The target is a bacterial PqqD family protein.

Target sequence: MDPTQRYKINKEIVYREEDDGAFLFDPDSGNLKYMNPTGKETFLILKEKRDVGQAISHIHGQYPDVDQEQARKDVEIFLEQLKENGFISPQDNG

Starting nanobody (numbered sequentially, like the target, with no antibody scheme): DVQLQASGGGSVQAGGSLRLSCVASQNIFNNSLMGWYRQVPGSQRERVALITRKSIDLAGSVEGRFTISRDNAKNSIYLQMNNLKPEDSAVYYCRAATKPEYWGQGTQVTVSS

The predicted pose of the binder on its target:
Amino acid sequence: MDPTQRYKINKEIVYREEDDGAFLFDPDSGNLKYMNPTGKETFLILKEKRDVGQAISHIHGQYPDVDQEQARKDVEIFLEQLKENGFISPQDNG
Amino acid sequence: DVQLQASGGGSVQAGGSLRLSCVASQNIFNNSLMGWYRQVPGSQRERVALITRKSIDLAGSVEGRFTISRDNAKNSIYLQMNNLKPEDSAVYYCRAATKPEYWGQGTQVTVSS
Repeated sequence: MDPTQRYKINKEIVYREEDDGAFLFDPDSGNLKYMNPTGKETFLILKEKRDVGQAISHIHGQYPDVDQEQARKDVEIFLEQLKENGFISPQDNG
Repeated sequence: DVQLQASGGGSVQAGGSLRLSCVASQNIFNNSLMGWYRQVPGSQRERVALITRKSIDLAGSVEGRFTISRDNAKNSIYLQMNNLKPEDSAVYYCRAATKPEYWGQGTQVTVSS
């Protein structure tokens, strides 16, 4: 995944914080994704229009015992799942 | 206002079962993510189960024991609670995560050991 790629949250997606994480809900498709605290944090970084590389660096800083390549793979898998389920789309770099 | 009506609570012994019901107005039901939360006095409300027309989410503490379902003809969701434990004792609230959101009045579940 391109580390300079940014993502936008698709229109109509509902984001709600919960006591143990957060969820994303698409009213049009009915898709629901529950996110643990790490997933929530990654999602919020992208919501602030930061790129994939910035999200990876932030997550790696939170979990220094996990090497950077493993942090990268974990973030990329999470983001691909969000994209495949219709919650996010690539944003053109402007 | 009572736009969500929760019922089905009661007292049972550990290992027993209960089924909670929540009836919503059609406008709320058709456009919402709905679910069940529970609360004991002095604690924050805890997510129990969520349901949409395509997806279900269960809290880990109830997975394998509780199921959530919906009946579109009755504008209702249900929480089937099996193998109940004393720690499941709480007031259970139905929620519709719309704008604005709606909460039911709550129904008490008491599980004695």

All structures and binding effects described here are computational predictions, and none was measured experimentally.

## Trial 1: Leu33

Leu33 in the binder's CDR1 was mutated to Phe, and the variant underperformed in silico against the baseline, the best design so far and here the starting nanobody. Leu33 had rested against a hydrophobic patch formed by target Phe23, Phe25 and Leu32. The variant yielded no reliable binding pose, so its contacts could not be read. A larger, more rigid ring may have been harder to accommodate than leucine, even among other aromatic rings. Leu33 was kept.

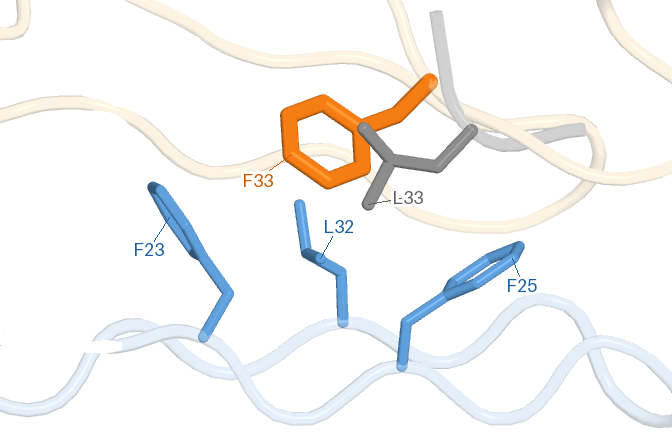
Binder Leu33 to Phe, with the old side chain in gray, the new one in orange, and target Phe23, Phe25 and Leu32 in blue. Dashes in these pictures mark polar contacts in a single prediction; the text follows the consensus of the predictions, so the two can differ.

## Trial 2: Asp57

Asp57 in CDR2 was changed to Asn, and the modelled interface improved. Both side chains lay against target Tyr34, so the contacts alone did not explain the gain. Asparagine has nearly the shape of aspartate but no charge, and a neutral amide may have cost less to shield from water beside the tyrosine ring. Asn57 entered the baseline.

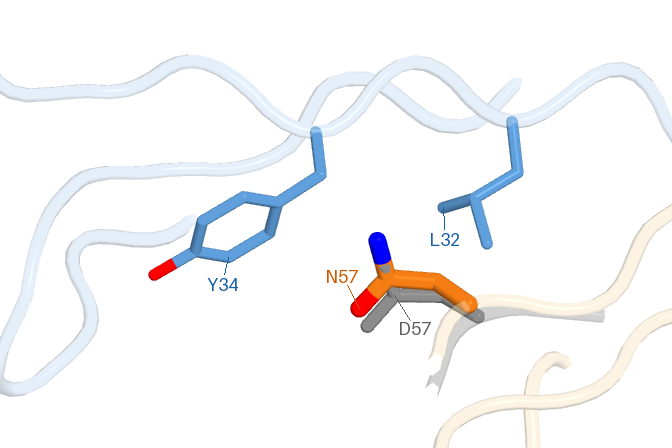
Binder Asp57 to Asn, shown with target Leu32 and Tyr34.

## Trial 3: Glu101

Mutating Glu101 to Asp in CDR3 was predicted to improve binding. The glutamate had only grazed target Arg16, whereas the aspartate formed a salt bridge with it. Elsewhere, binder Gln44 came into contact with target Asp19. Since the charge was unchanged, the benefit probably came from geometry: a side chain shorter by one carbon seems to have placed its carboxylate where the arginine could use it. Asp101 was carried forward.

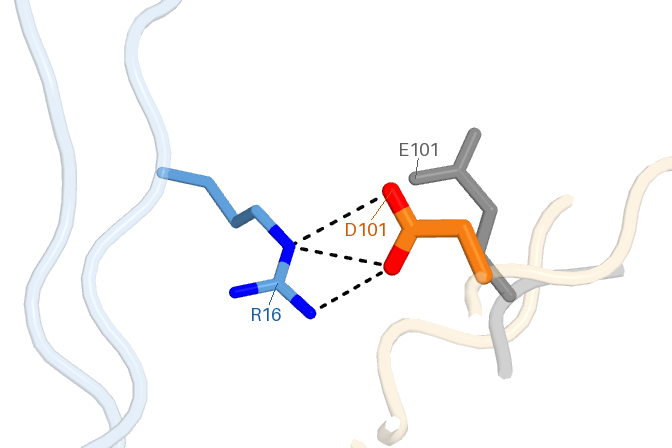
Binder Glu101 to Asp, shown with target Arg16.

## Trial 4: Ser32

Replacing Ser32 in CDR1 with Met left the modelled interface about as good as the baseline's. The serine made only marginal contact with target Phe25, and the methionine did no more. A longer hydrophobic side chain helps mainly when it has a surface to bury itself against, and this one apparently found little. The baseline retained Ser32.

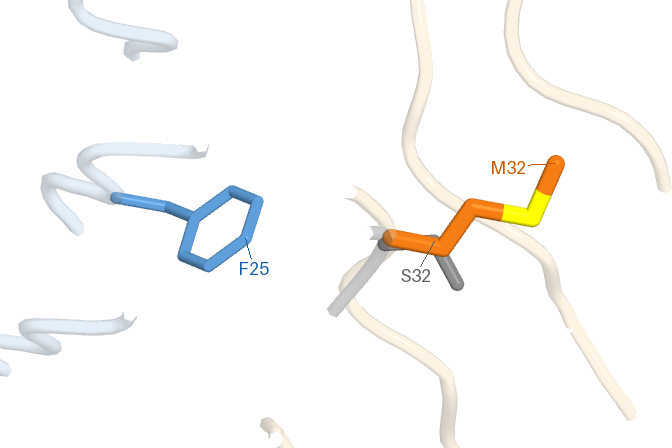
Binder Ser32 to Met, shown with target Phe25.

## Trial 5: Ala97

Ala97 in CDR3 became Glu, and the predicted effect was strongly negative. The alanine had sat against target Phe23. The glutamate gave up that contact to lie along target Arg16 and form a salt bridge with it.

The surroundings shifted as well. Binder Leu33 lost target Phe23, and binder Tyr37 lost its hydrogen bond and packing with target Glu18, bonding to Arg16 instead. Binder Arg47 and Thr52 gained packing on target Phe23 and Gly30, respectively. A charge at the edge of the hydrophobic patch seems to have disturbed more than the new salt bridge could repay. The mutation was discarded.

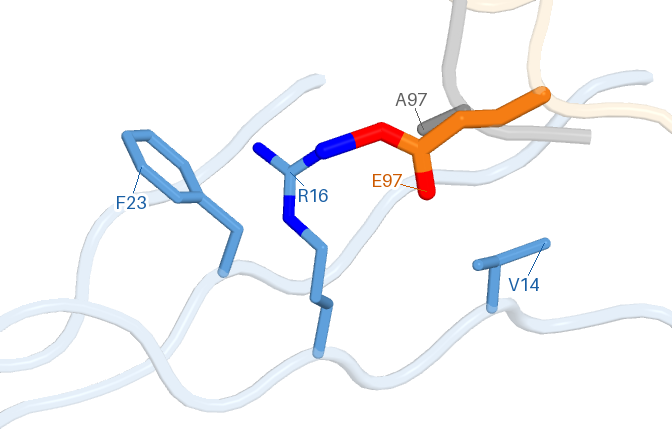
Binder Ala97 to Glu, shown with target Val14, Arg16 and Phe23.

## Trial 6: Asp101

With Asp101 in CDR3 mutated to Gln, the modelled interface deteriorated sharply. The salt bridge to target Arg16 gave way to a glancing contact, and binder Gln44 no longer met target Asp19. Glutamine has the length of the original glutamate without its charge. Together with trial 3, this suggested that the position needed both a negative charge and a short reach. Asp101 stayed.

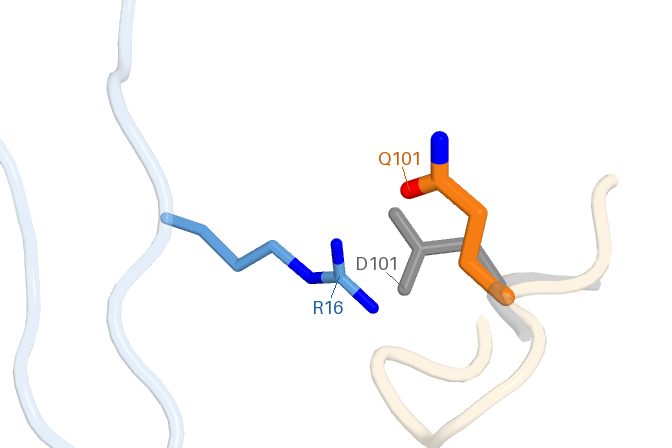
Binder Asp101 to Gln, shown with target Arg16.

## Trial 7: Thr98

The CDR3 mutation Thr98 to Asp was computed to be highly unfavorable. The residue hydrogen-bonded to target Arg16 through its own backbone both before and after, and the only contact lost was that of binder Gln44 with target Asp19. These changes hardly accounted for so large a drop. The aspartate formed no salt bridge with Arg16, and its charge may have unsettled a loop that already carried Asp101. The threonine was retained.

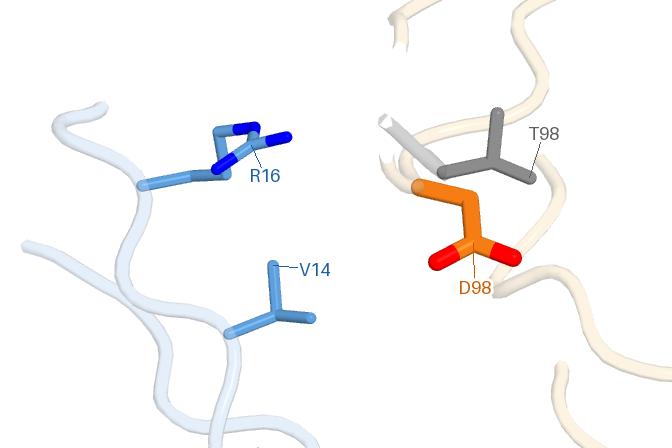
Binder Thr98 to Asp, shown with target Val14 and Arg16.

## Trial 8: Leu33 and Asn57

Two mutations were combined, Leu33 to Phe in CDR1 and Asn57 to Arg in CDR2, and the pair underperformed badly in silico. Phe33 kept the leucine's contacts with target Phe23, Phe25 and Leu32 and also reached Arg16. Arg57 traded the asparagine's packing on target Tyr34 for faint contacts with Phe23, Leu32 and Tyr34.

In the binder's framework, Arg47 gained a salt bridge to target Glu18 and packing on Phe23, while Tyr37 stopped packing against Glu18. Binder Gln44 and Glu46 both lost their proximity to target Asp19. The larger side chains may have changed how the binder sat. Phe33 had already fared poorly alone, but the blame here could not be apportioned. Neither mutation was kept.

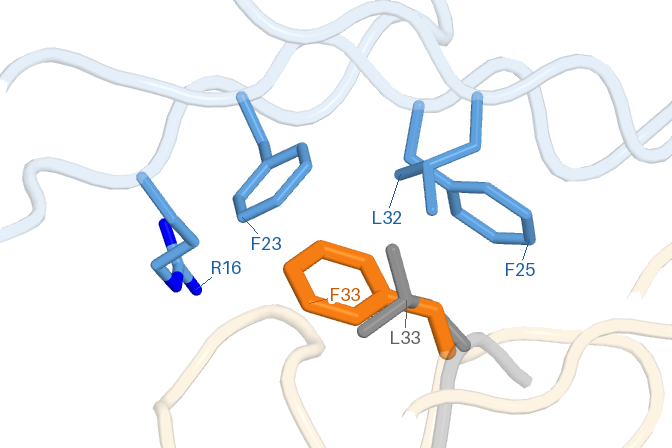
Binder Leu33 to Phe, shown with target Arg16, Phe23, Phe25 and Leu32.

## Trial 9: Ser55 and Ala97

Ser55 to Asp in CDR2 was paired with Ala97 to Val in CDR3, and the variant outperformed the baseline in silico. In the baseline model, Ser55 simply rested on target Leu32. Asp55 kept that contact and added a hydrogen bond to the same residue's backbone, a suitable role for a short side chain that accepts hydrogen bonds. Val97 preserved the alanine's contact with target Phe23 and extended to Arg16. Unlike the glutamate of trial 5, it added bulk while remaining nonpolar.

Binder Thr52 also gained packing on target Gly30, and binder Lys99 formed a salt bridge with target Glu12. Either mutation, or both, could have produced the improvement, and both joined the baseline.

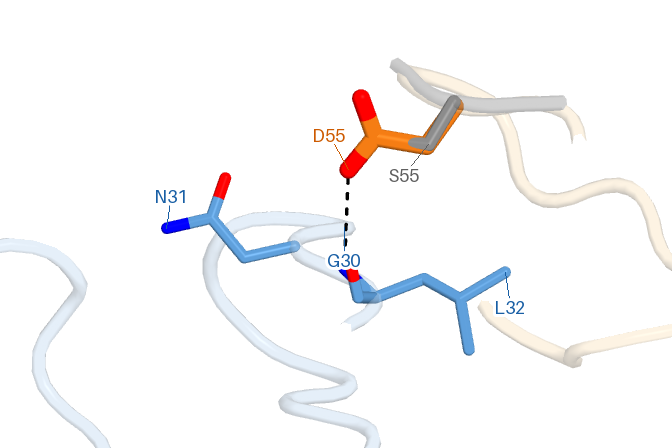
Binder Ser55 to Asp, shown with target Gly30, Asn31 and Leu32.

## Trial 10: Lys54

Lys54 in CDR2 was exchanged for Arg, and the predicted effect was essentially neutral. The lysine had lain against target Gly30 and Asn31 and hydrogen-bonded to Asn31. The arginine kept only the Gly30 contact. Losing the hydrogen bond at no evident cost suggested that it contributed little, as is common for long, flexible side chains that water can satisfy instead. Lys54 remained.

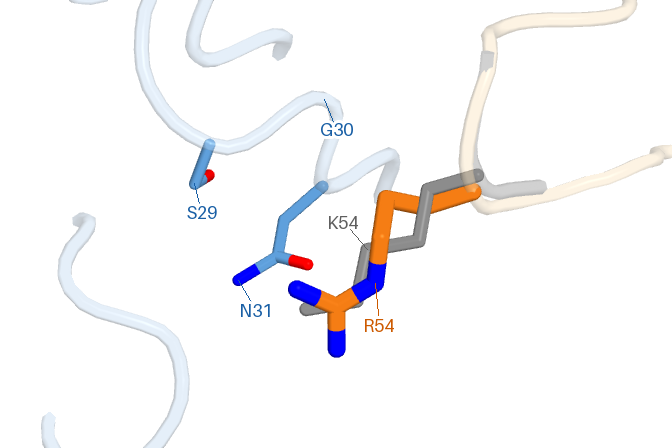
Binder Lys54 to Arg, shown with target Ser29, Gly30 and Asn31.

## Trial 11: Lys54 and Leu58

Lys54 to Arg was next combined with Leu58 to Tyr, also in CDR2, and the variant performed about as well as the baseline in silico. Arg54 again touched target Gly30 and gave up the lysine's interactions with target Asn31. Neither leucine nor tyrosine at position 58 made sustained contact with the target, which probably explains why the aromatic ring made little difference. The baseline was unchanged.

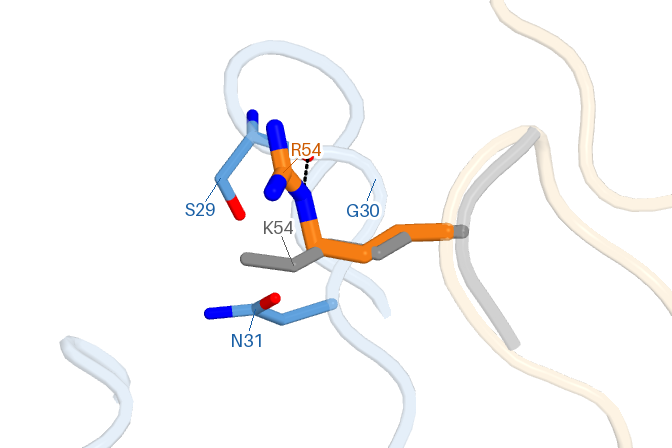
Binder Lys54 to Arg, shown with target Ser29, Gly30 and Asn31.

## Trial 12: Asn31 and Thr52

Mutating the binder's Asn31 to Ser in CDR1 and Thr52 to Phe in CDR2 was predicted to impair binding severely. No dependable pose emerged, so only the old contacts offered clues. Binder Asn31 had merely brushed target Phe25 and Pro27. Thr52 had nestled against target Phe25, Gly30 and Leu32 while hydrogen-bonding to the Gly30 backbone. Phenylalanine is much larger and lacks a hydroxyl, making it the likelier cause, although neither mutation was tested alone. Both were dropped.

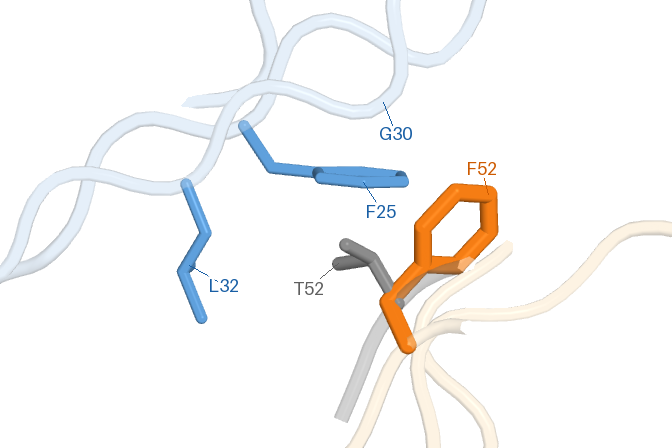
Binder Thr52 to Phe, shown with target Phe25, Gly30 and Leu32.

## Trial 13: Ser32

Ser32 to Met in CDR1 was tried again, now alongside the baseline's Asp55 and Val97, and the computed effect was negligible. As in trial 4, both serine and methionine only skimmed target Phe25. The same result on a second background supported the view that this position lay at the fringe of the interface. Serine was kept.

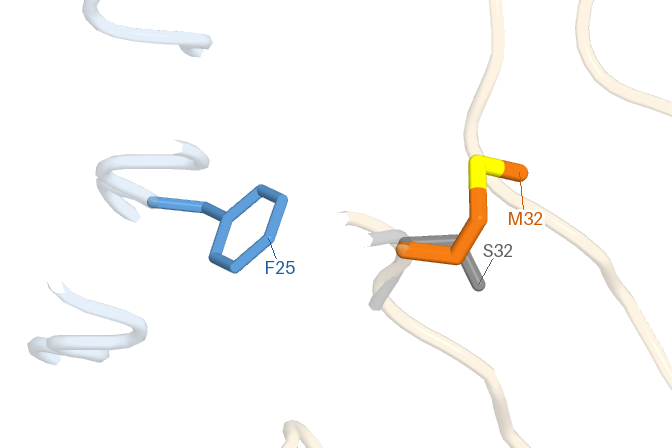
Binder Ser32 to Met, shown with target Phe25.

## Trial 14: Lys54 and Thr98

Lys54 to Arg in CDR2, together with Thr98 to Arg in CDR3, was predicted to leave binding roughly unchanged. This time Arg54 preserved the hydrogen bond to target Asn31 and the contact with Gly30, though it did not pack against Asn31. Arg98 made the same backbone hydrogen bond to target Arg16 as threonine had.

A backbone interaction can survive very different side chains. Since arginine was tolerated here and aspartate had not been, the trouble in trial 7 seemed particular to aspartate, perhaps its charge. Neither arginine was adopted.

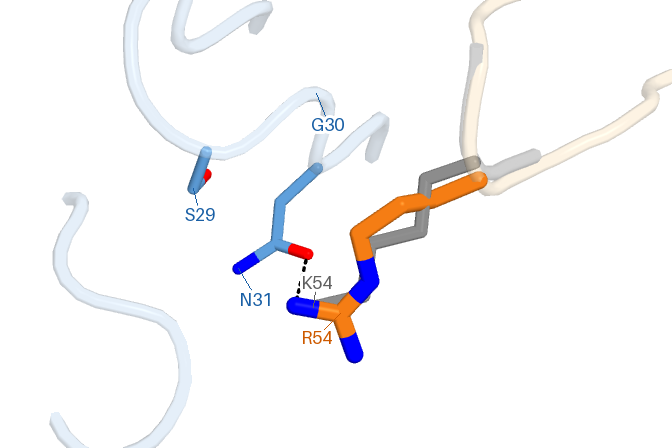
Binder Lys54 to Arg, shown with target Ser29, Gly30 and Asn31.

## Trial 15: Asn57

When Asn57 in CDR2 became Trp, the modelled interface deteriorated greatly. Tryptophan lay against target Tyr34, as asparagine had, but other contacts changed. Binder Arg47 gained packing and a salt bridge with target Glu18, while binder Lys99 lost its salt bridge to target Glu12. Binder Glu46 was also no longer close to the like-charged target Asp19.

Arg47 had engaged Glu18 in trial 8 too, when position 57 held another large residue. Bulk here may therefore have nudged the binder into a poorer placement. Asn57 was retained.

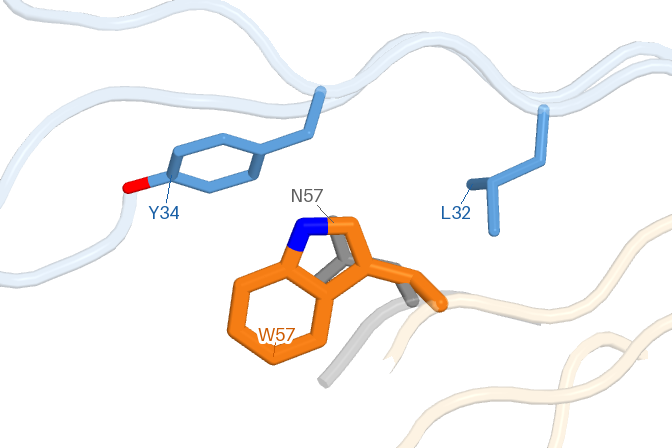
Binder Asn57 to Trp, shown with target Leu32 and Tyr34.

## Trial 16: Asp55

Changing Asp55 in CDR2 to Leu was computed to be unfavorable. The leucine packed against target Asn31 and Leu32, but its side chain could not replace the aspartate's hydrogen bond to the Leu32 backbone. Extra nonpolar contact apparently did not compensate for that polar partner. This supported a useful role for Asp55, without settling how much Val97 had contributed in trial 9. The aspartate stayed.

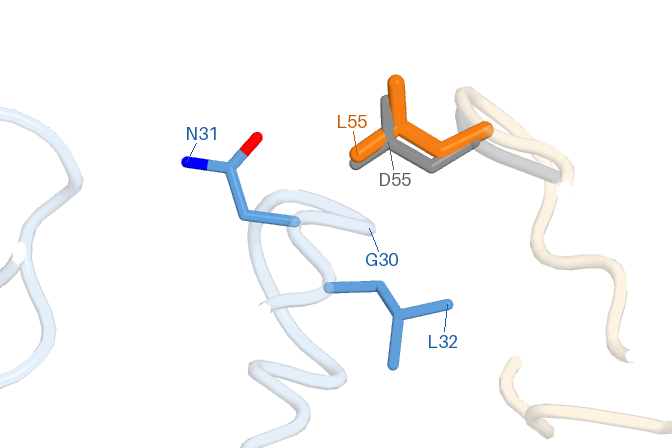
Binder Asp55 to Leu, shown with target Gly30, Asn31 and Leu32.

## Trial 17: Ser32 and Asp101

Ser32 to Asn in CDR1 was combined with Asp101 to Pro in CDR3, and the predicted effect was markedly negative. Position 32 stayed in marginal contact with target Phe25. Pro101 lost the salt bridge to target Arg16 and made no lasting contact in its place. Binder Val97 also lost Arg16, and binder Lys99 lost its salt bridge with target Glu12.

Proline removes the charge and restricts the backbone, so it may have reshaped CDR3. Trial 6 also pointed to position 101, although a contribution from Asn32 could not be excluded. Neither mutation was carried forward.

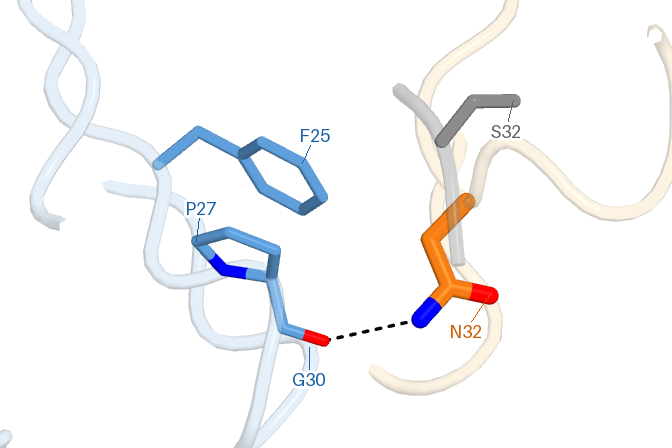
Binder Ser32 to Asn, shown with target Phe25, Pro27 and Gly30.

## The resulting design

The best design came from trial 9 and carried Ser55 to Asp, Asp57 to Asn, Ala97 to Val and Glu101 to Asp. It far outperformed the starting nanobody in silico, and its interface was predicted with confidence.

Final sequence: DVQLQASGGGSVQAGGSLRLSCVASQNIFNNSLMGWYRQVPGSQRERVALITRKDINLAGSVEGRFTISRDNAKNSIYLQMNNLKPEDSAVYYCRAVTKPDYWGQGTQVTVSS

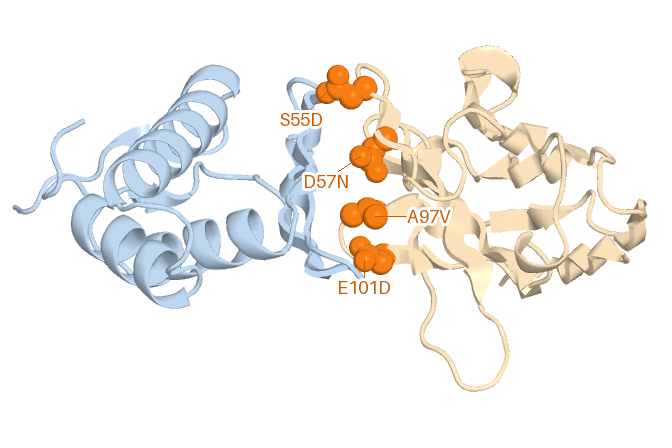
The whole final complex, with the target in pale blue, the binder in pale orange, and side chains that differ from the start as orange spheres.

## What the predictions favor

The predictions favor covering the target's hydrophobic strand residues, Phe23, Phe25 and Leu32, with modestly sized side chains: binder Leu33, Leu50, Thr52 and Val97. Along the neighboring target loop and strand, they favor hydrogen bonds to the backbone, from binder Arg53 to Pro27 and Asp28, from Thr52 to Gly30, and from Asp55 to Leu32. Beside target Tyr34, the compact, neutral Asn57 was preferred.

Target Arg16 is best met by a short acid at binder position 101, with the backbone of residue 98 adding a hydrogen bond. The target's acidic residues pair with basic ones on the binder: Glu12 with Lys99, Glu18 with Arg95, and Asp20 with Arg47. Binder Tyr37 also bonds to Glu18, and Arg47 to Tyr34, although these supporting residues were never mutated.

The computed results argue against large side chains at binder positions 33 and 57, and probably 52. They also disfavor glutamate at 97, aspartate at 98, leucine at 55 and loss of the charge at 101, while the substitutions tried at 32, 54 and 58 offered no gain. Overall, they favor close-fitting side chains and precisely placed charges that leave the surrounding contacts intact.